Scientist: The target is a bacterial MarR-family transcriptional regulator: MKTNQNFSEISRAYSDTSMLMHEAIARKAGLSGTDHKYLGLIMKNGEMTAGKIAEVTGLTTGSVTGLIDRLEKKQLVRRKADKNDRRKVLIVPDEKKAMELLQPVFTELQKRTQELIHTFSQKELDAIMSYLLSATEIMKTLTNDLKK

The starting binder is a nanobody, numbered sequentially along its chain: QVQLQESGGGLVQPGSSLRLSCAASGFIFFFYFMHWVRQAPGKGPEWVSVISRDGDLTNYATSVKGRFSISRDNPSKTLYLQMNSLRPEDSAVYYCAREDPGYGDPTPPLYALDYRGQGTQVTVSS

Modelled complex:
């Protein structure tokens, strides 16, 4: 019981701090925290149709169109005709421009994260990973159920 | 398409040196932290080394520190691992991998590796 309360409090603090960190990073880039987070997902996946972006992000098609318009206005993505189907439009992230905008902050975070992980054993890292994967799956499943 | 191709492995005697290469394509190489991971038969993957985007941060597993040196050449999109004073326990398939560029929260980076190539076999035996 006490362990579960401490875990719950730590998990909530982590989630709240993550949100605040991403809002601070996004403000430096002139983006909302949510638009910054979705840009990261788009960059991870590379060029995609709007439909694929909706699938990856969980957004409605209308929300994806608005997101794409805001990012394109800041030159962080562009629209390109699909080579195989000229009726389809691909959304192409400008990885160079996004990284130039965000890199100074995220480079520091990456370096500190490297220092942090070296304080843990492989067995401890395996346990942390197992928890995060399971929790992510719980959240994905609930998110999909709530869309129905 | 993200592609990584490892080369430079071989059969060598204890005390020998080898230099592994990893040719990268399909992504903007210099934006990514790069890693070497190895896997011996019947064992799980073992992290070996990491290098930052510009090479200004490197780290190594305790088992290889002082003997192995990671480097990269960003213009040629190539990652290297110089392995000196090789031991039989270094025998494994060696893989390179790119790290998620870190738009997320602090997480264990080893478990955020997105891609690996086919690997290159290193065998150290007398």
């Amino acid at each position: 019981m006490k362990t579960n309360q401490n875990f719950s409090e730590i998990s909530r603090a982590y989630s709240d701090t993550s949100m605040l960190m991403h809002e601070a990073i996004a403000r430096k880039a002139g983006l909302s925290g949510t638009d910054h987070k979705y840009l990261g997902l788009i960059m991870k996946n590379g060029e995609m149709t709007a439909g694929k972006i909706a699938e990856v992000t969980g957004l409605t098609t209308g929300s994806v169109t608005g997101l794409i318009d805001r990012l394109e206005k800041k030159q962080l993505v562009r629209r390109k005709a699909d080579k195989n189907d000229r009726r389809k439009v691909l959304i192409v992230p400008d990885e160079k421009k996004a990284m130039e905008l965000l890199q100074p902050v995220f480079t520091e975070l990456q370096k500190r994260t490297q220092e942090l992980i070296h304080t843990f054993s492989q067995k401890e890292l395996d346990a942390i990973m197992s928890y995060l994967l399971s929790a992510t799956e719980i959240m994905k499943t609930l998110t999909n159920d709530l869309k129905k | 398409q993200v592609q990584l191709q490892e080369s430079g492995g071989g059969l060598v005697q204890p005390g020998s040196s080898l230099r592994l290469s990893c040719a990268a394509s399909g992504f903007i190489f210099f934006f990514y932290f790069m890693h070497w991971v190895r896997q011996a038969p019947g064992k799980g993957p073992e992290w070996v080394s990491v290098i930052s985007r510009d090479g200004d941060l490197t780290n190594y597993a305790t088992s290889v520190k002082g003997r192995f040196s990671i480097s990269r050449d960003n213009p040629s999109k190539t990652l290297y691992l110089q392995m000196n004073s090789l031991r039989p326990e270094d025998s494994a398939v060696y893989y390179c991998a790119r790290e998620d560029p870190g738009y997320g929260d602090p997480t264990p980076p080893l478990y955020a590796l997105d891609y690996r190539g086919q690997g290159t076999q290193v065998t150290v035996s007398s």

Where do they meet?

Colleague: On the target's helices. Binder CDR1 lies by target E95 and M99, CDR2 by K111 and Q114, and CDR3 reaches Y14, F106 and M129. All structures and binding outcomes here are computed, not measured. Each round alters the parent, the best design so far.

Scientist: What is the verdict on F33R in CDR1 with G104L and P109A in CDR3?

Colleague: Neutral; predicted binding is flat, and the parent stays. Binder F33 rests against target Q110 and Q114, whereas arginine only grazes Q114. Alanine gives up proline's contact with target I117, while leucine reaches G40 and M43. The pose shifts, and gains may offset losses.

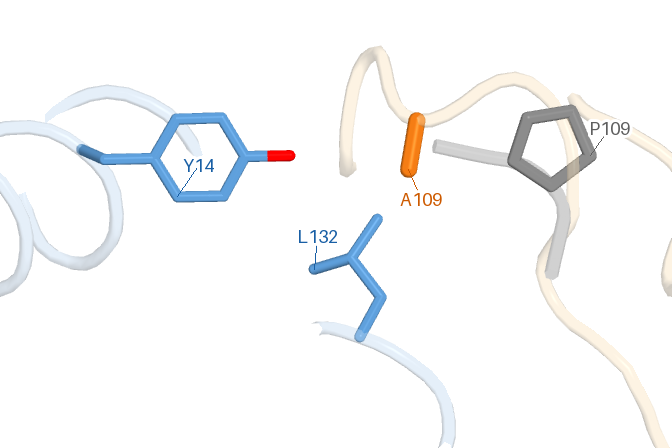
P109A near target Y14 and L132, with the old binder overlaid on the new pose, the old side chain gray, the new orange and target residues blue. Dashes in these pictures mark polar contacts in a single prediction; the discussion ignores those that don't recur across predictions.

Scientist: Tag R98G in CDR3: better, worse or tie?

Colleague: Worse, by prediction. Binder R98 only brushes target K44, yet the variant cannot be placed reliably. That contact explains little; arginine may support the loop's base.

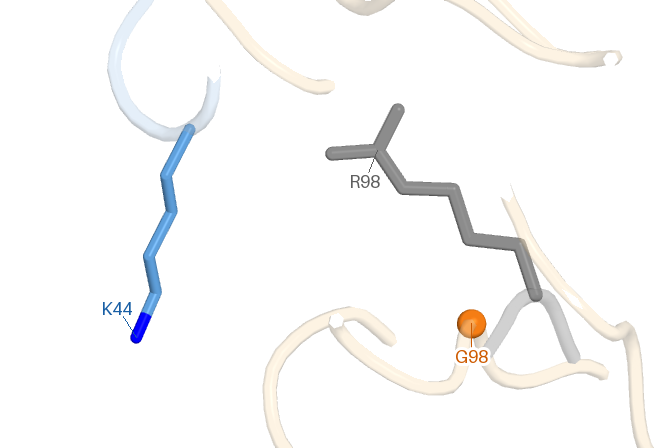
R98G beside target K44.

Scientist: Does Y103R with Y111F, both in CDR3, gain or lose affinity?

Colleague: Neither, as modelled, so the parent stays. Binder position 103 trades target F106 for G40. Phenylalanine keeps tyrosine's contact with target M129, suggesting that the hydroxyl adds little there.

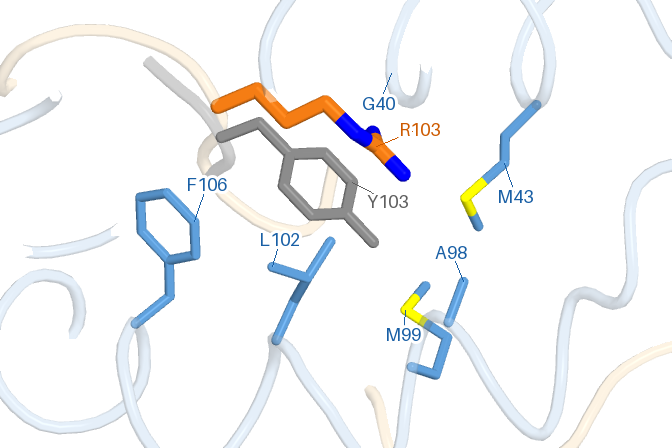
Y103R with target G40, M43 and F106.

Scientist: Does Y32K in CDR1 with G104N and P108Y in CDR3 outperform the parent?

Colleague: No; it is predicted to underperform, and no dependable pose emerges. Binder Y32 hydrogen-bonds to target E95 in the parent. Losing that could matter, as could reshaping CDR3 at a glycine and a proline, but the effects are inseparable.

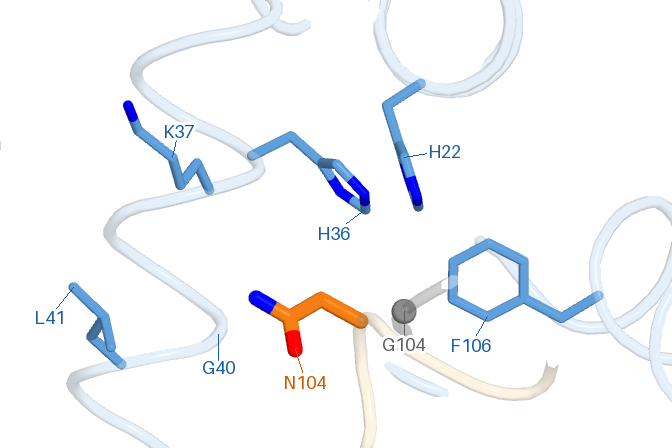
G104N with target H22, K37 and F106.

Scientist: Say what Y111L does to the interaction.

Colleague: It greatly tightens the predicted interaction, making this the new parent. Binder Y111 contacts target M129; leucine nestles against M129, L132 and L133. A compact, branched side chain seems to fit this hydrophobic patch better than an aromatic ring. Elsewhere, binder E99 gains a hydrogen bond to target Q110, while binder W47 and N59 lose their packing against target H118.

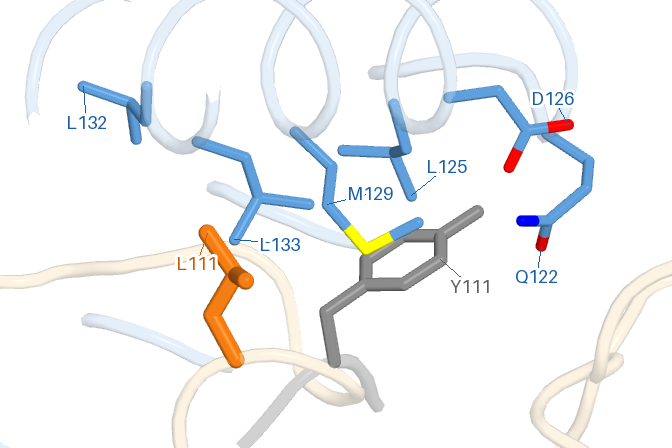
Y111L with target M129, L132 and L133.

Scientist: What verdict would you give I28L and F30E in CDR1 with R53D in CDR2?

Colleague: Favourable; predicted binding goes up, and all three carry forward. Binder L28 keeps isoleucine's contacts with target E95 and K96, and position 30 has no lasting contact either way. Aspartate keeps arginine's hydrogen bond to target T107 and adds one to Q103. Target K111 switches its salt bridge from binder D56 to D54. A short acid may suit this polar stretch, though no change is isolated.

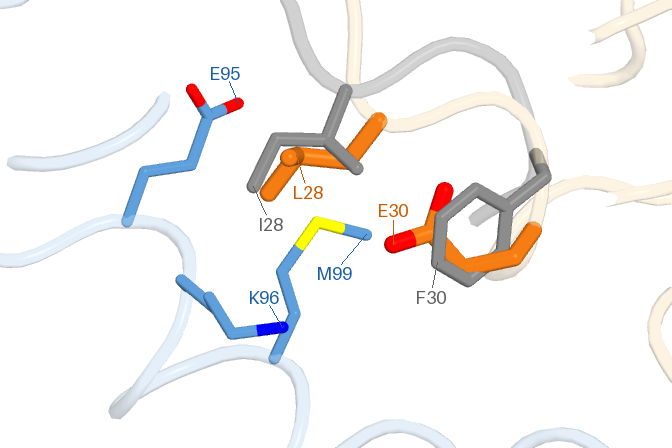
I28L and F30E with target E95, K96 and M99.

Scientist: Better, worse or tie for D54S in CDR2 with G102W in CDR3?

Colleague: Better in the prediction, and both join the parent. Serine gives up the salt bridge to target K111. Where binder G102 has no stable contact, tryptophan lies among target H36, L39, G40, M43, A98, L102 and F106. Burying a broad ring in this largely hydrophobic pocket plausibly outweighs the lost bridge.

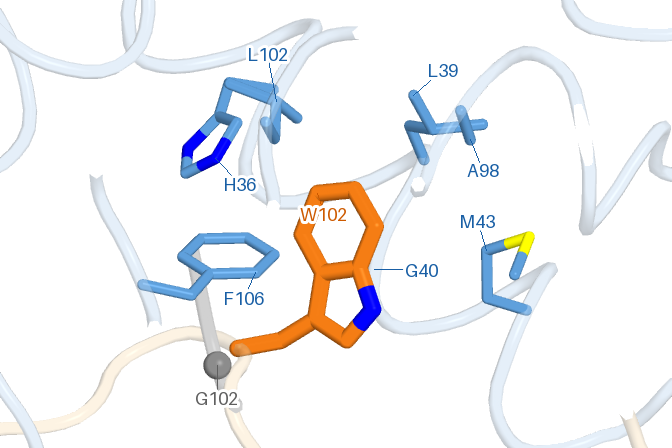
G102W with target L39, M43, L102 and F106, the old binder overlaid on the new pose.

Scientist: Does P106E in CDR3 lose or gain affinity?

Colleague: It loses a great deal of predicted affinity and is dropped. Proline sits against target T113; glutamate instead hydrogen-bonds to H22 and, through its backbone, Y14. Neighbouring binder D105 loses its bond to target Y14. Proline's ring probably holds a loop shape that the new bonds cannot make up for.

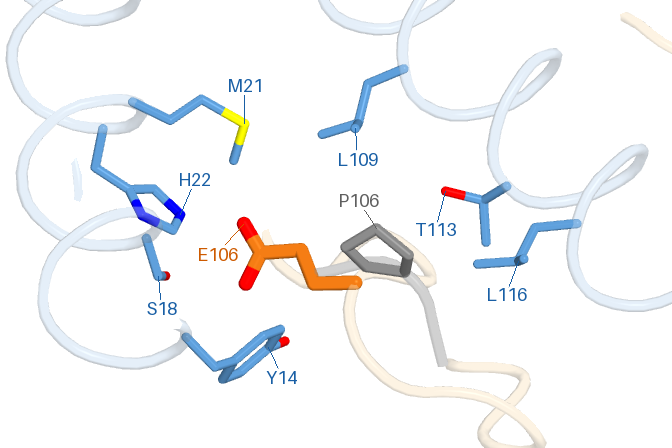
P106E with target Y14, H22 and T113.

Scientist: Is it correct that F31Y in CDR1 with Y103I and D105E in CDR3 beats the parent?

Colleague: No; computed performance is on par, so the parent stays. Tyrosine keeps phenylalanine's contacts with target M99 and Q103, but not E100. Isoleucine forfeits hydrogen bonds to the backbone of target K37 and Y38. Glutamate preserves aspartate's bonds to target Y14, S18 and H22, so the longer acid appears to fit.

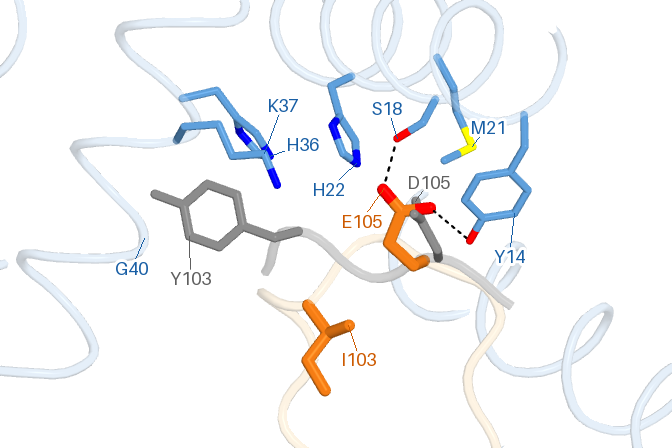
D105E and Y103I with target Y14, S18, H22 and K37.

Scientist: What do F31W, S52Y and P108V, one in each CDR, do to the interaction?

Colleague: They loosen it sharply in the model. Tryptophan retains target M99, E100 and Q103, and valine retains L125, I128 and M129. Tyrosine presses against target K111, which serine only skims, and binder F33 and D56 lose their contacts with that lysine. Crowding is plausible, but so is a cost from replacing proline.

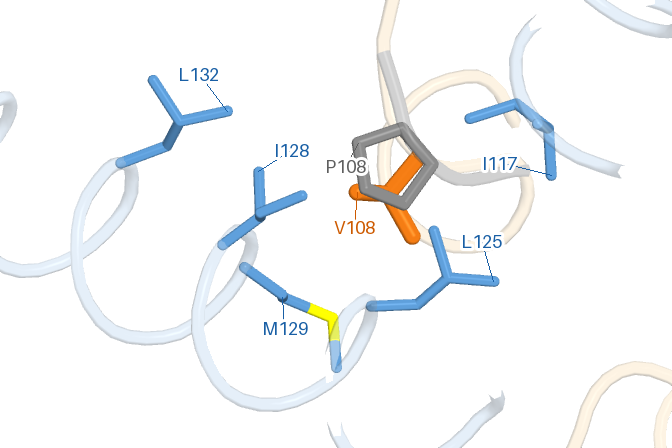
P108V with target L125, I128 and M129.

Scientist: Your verdict on F31T and H35Q in CDR1 with V50H in CDR2?

Colleague: Unfavourable; predicted binding falls steeply. Threonine loses phenylalanine's contact with target E100, and glutamine loses histidine's faint touch on Q114. Binder H50 keeps valine's contact with target Q114 and adds a hydrogen bond, but binder L57 loses its packing there. Any of the three could be responsible.

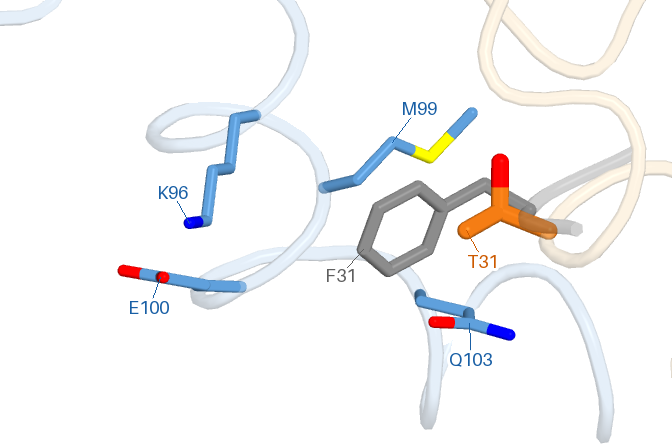
F31T with target M99, E100 and Q103.

Scientist: How would you tag V50Y alone?

Colleague: Worse, as computed. Tyrosine meets target Q114 as valine does, but binder F33 and D56 lose their hold on target K111. The larger ring may disturb the surrounding fit.

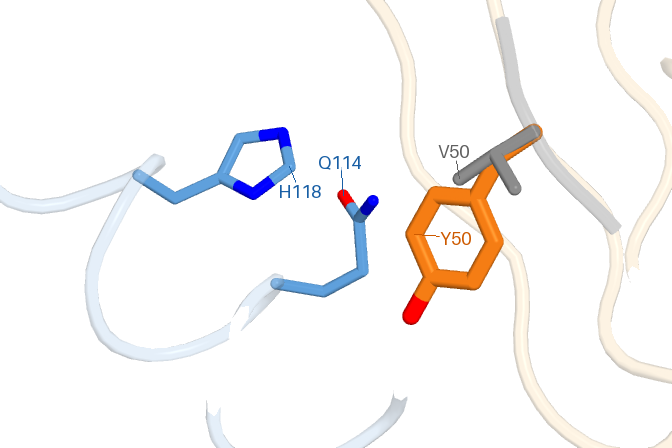
V50Y with target Q114 and H118.

Scientist: Is affinity gained or lost with Y103S?

Colleague: Neither is predicted, and the parent stays. Binder Y103 lies against target K37 and L41 and bonds to the backbone of K37 and Y38; serine makes no persistent contact. Those interactions apparently add little, perhaps because water can replace the hydrogen bonds.

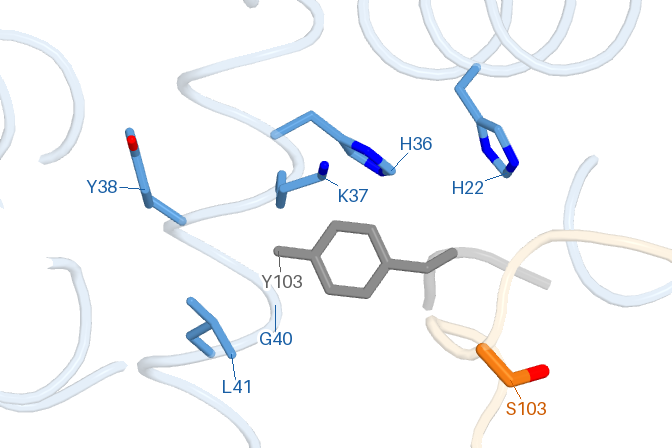
Y103S with target K37, Y38 and L41.

Scientist: Would you say W102N outperforms the parent?

Colleague: No; it is expected to underperform. Asparagine only grazes target F106, leaving tryptophan's other pocket contacts unmade, and the pose shifts. This single change supports the inference that the buried ring itself contributes.

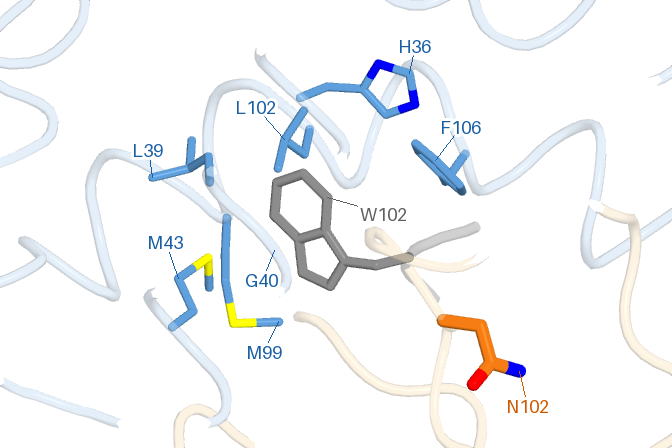
W102N with target L39, M43, L102 and F106.

Scientist: Say what N59D in CDR2 with D105N in CDR3 does.

Colleague: Nothing notable; the predicted interaction holds, and the parent stays. Binder D59 keeps asparagine's hydrogen bonds to target Q114 and H118. Binder N105 keeps those to target S18 and H22 but loses the one to Y14. Neither site seems to demand a particular charge.

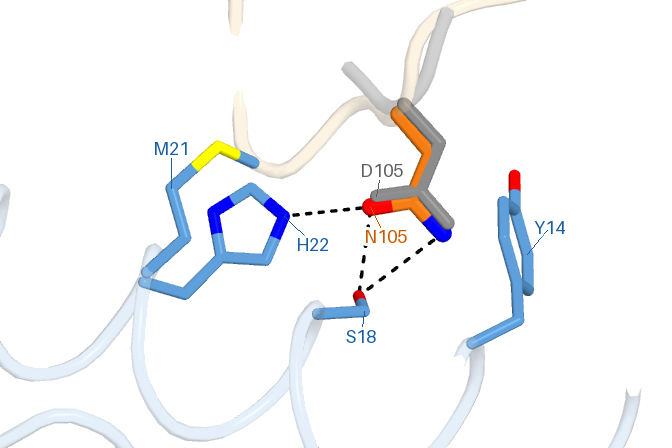
D105N with target Y14, S18 and H22.

Scientist: Which design ranks highest overall?

Colleague: The one carrying I28L, F30E, R53D, D54S, G102W and Y111L, predicted to bind far better than the start, with a confidently modelled interface: QVQLQESGGGLVQPGSSLRLSCAASGFLFEFYFMHWVRQAPGKGPEWVSVISDSGDLTNYATSVKGRFSISRDNPSKTLYLQMNSLRPEDSAVYYCAREDPWYGDPTPPLLALDYRGQGTQVTVSS

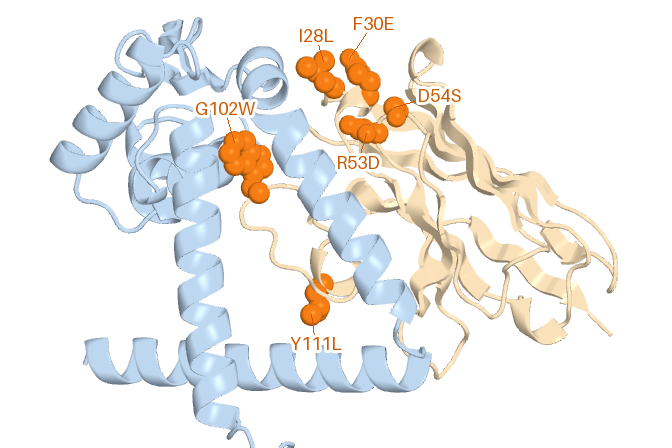
The whole final complex, with the target pale blue, the binder pale orange and side chains that differ from the start as orange spheres.

Scientist: What does this target want from a binder?

Colleague: The predictions favour hydrophobic anchors in CDR3: tryptophan at binder 102 for the pocket around target L39, M43 and F106, and leucine at binder 111 for target M129, L132 and L133. Between them, they favour proline at binder 106. Along the target's polar stretch from Q103 to Q114, they favour compact valine at binder 50 and, less certainly, aspartate at 53. Binder 103 is permissive, and 105 accepts an acid or an amide.

They disfavour a small polar residue at binder 102, glutamate at 106, glycine at 98 and rings at 50. Keeping binder Y32, S52 and P108 also looks prudent, though that evidence comes only from combined changes.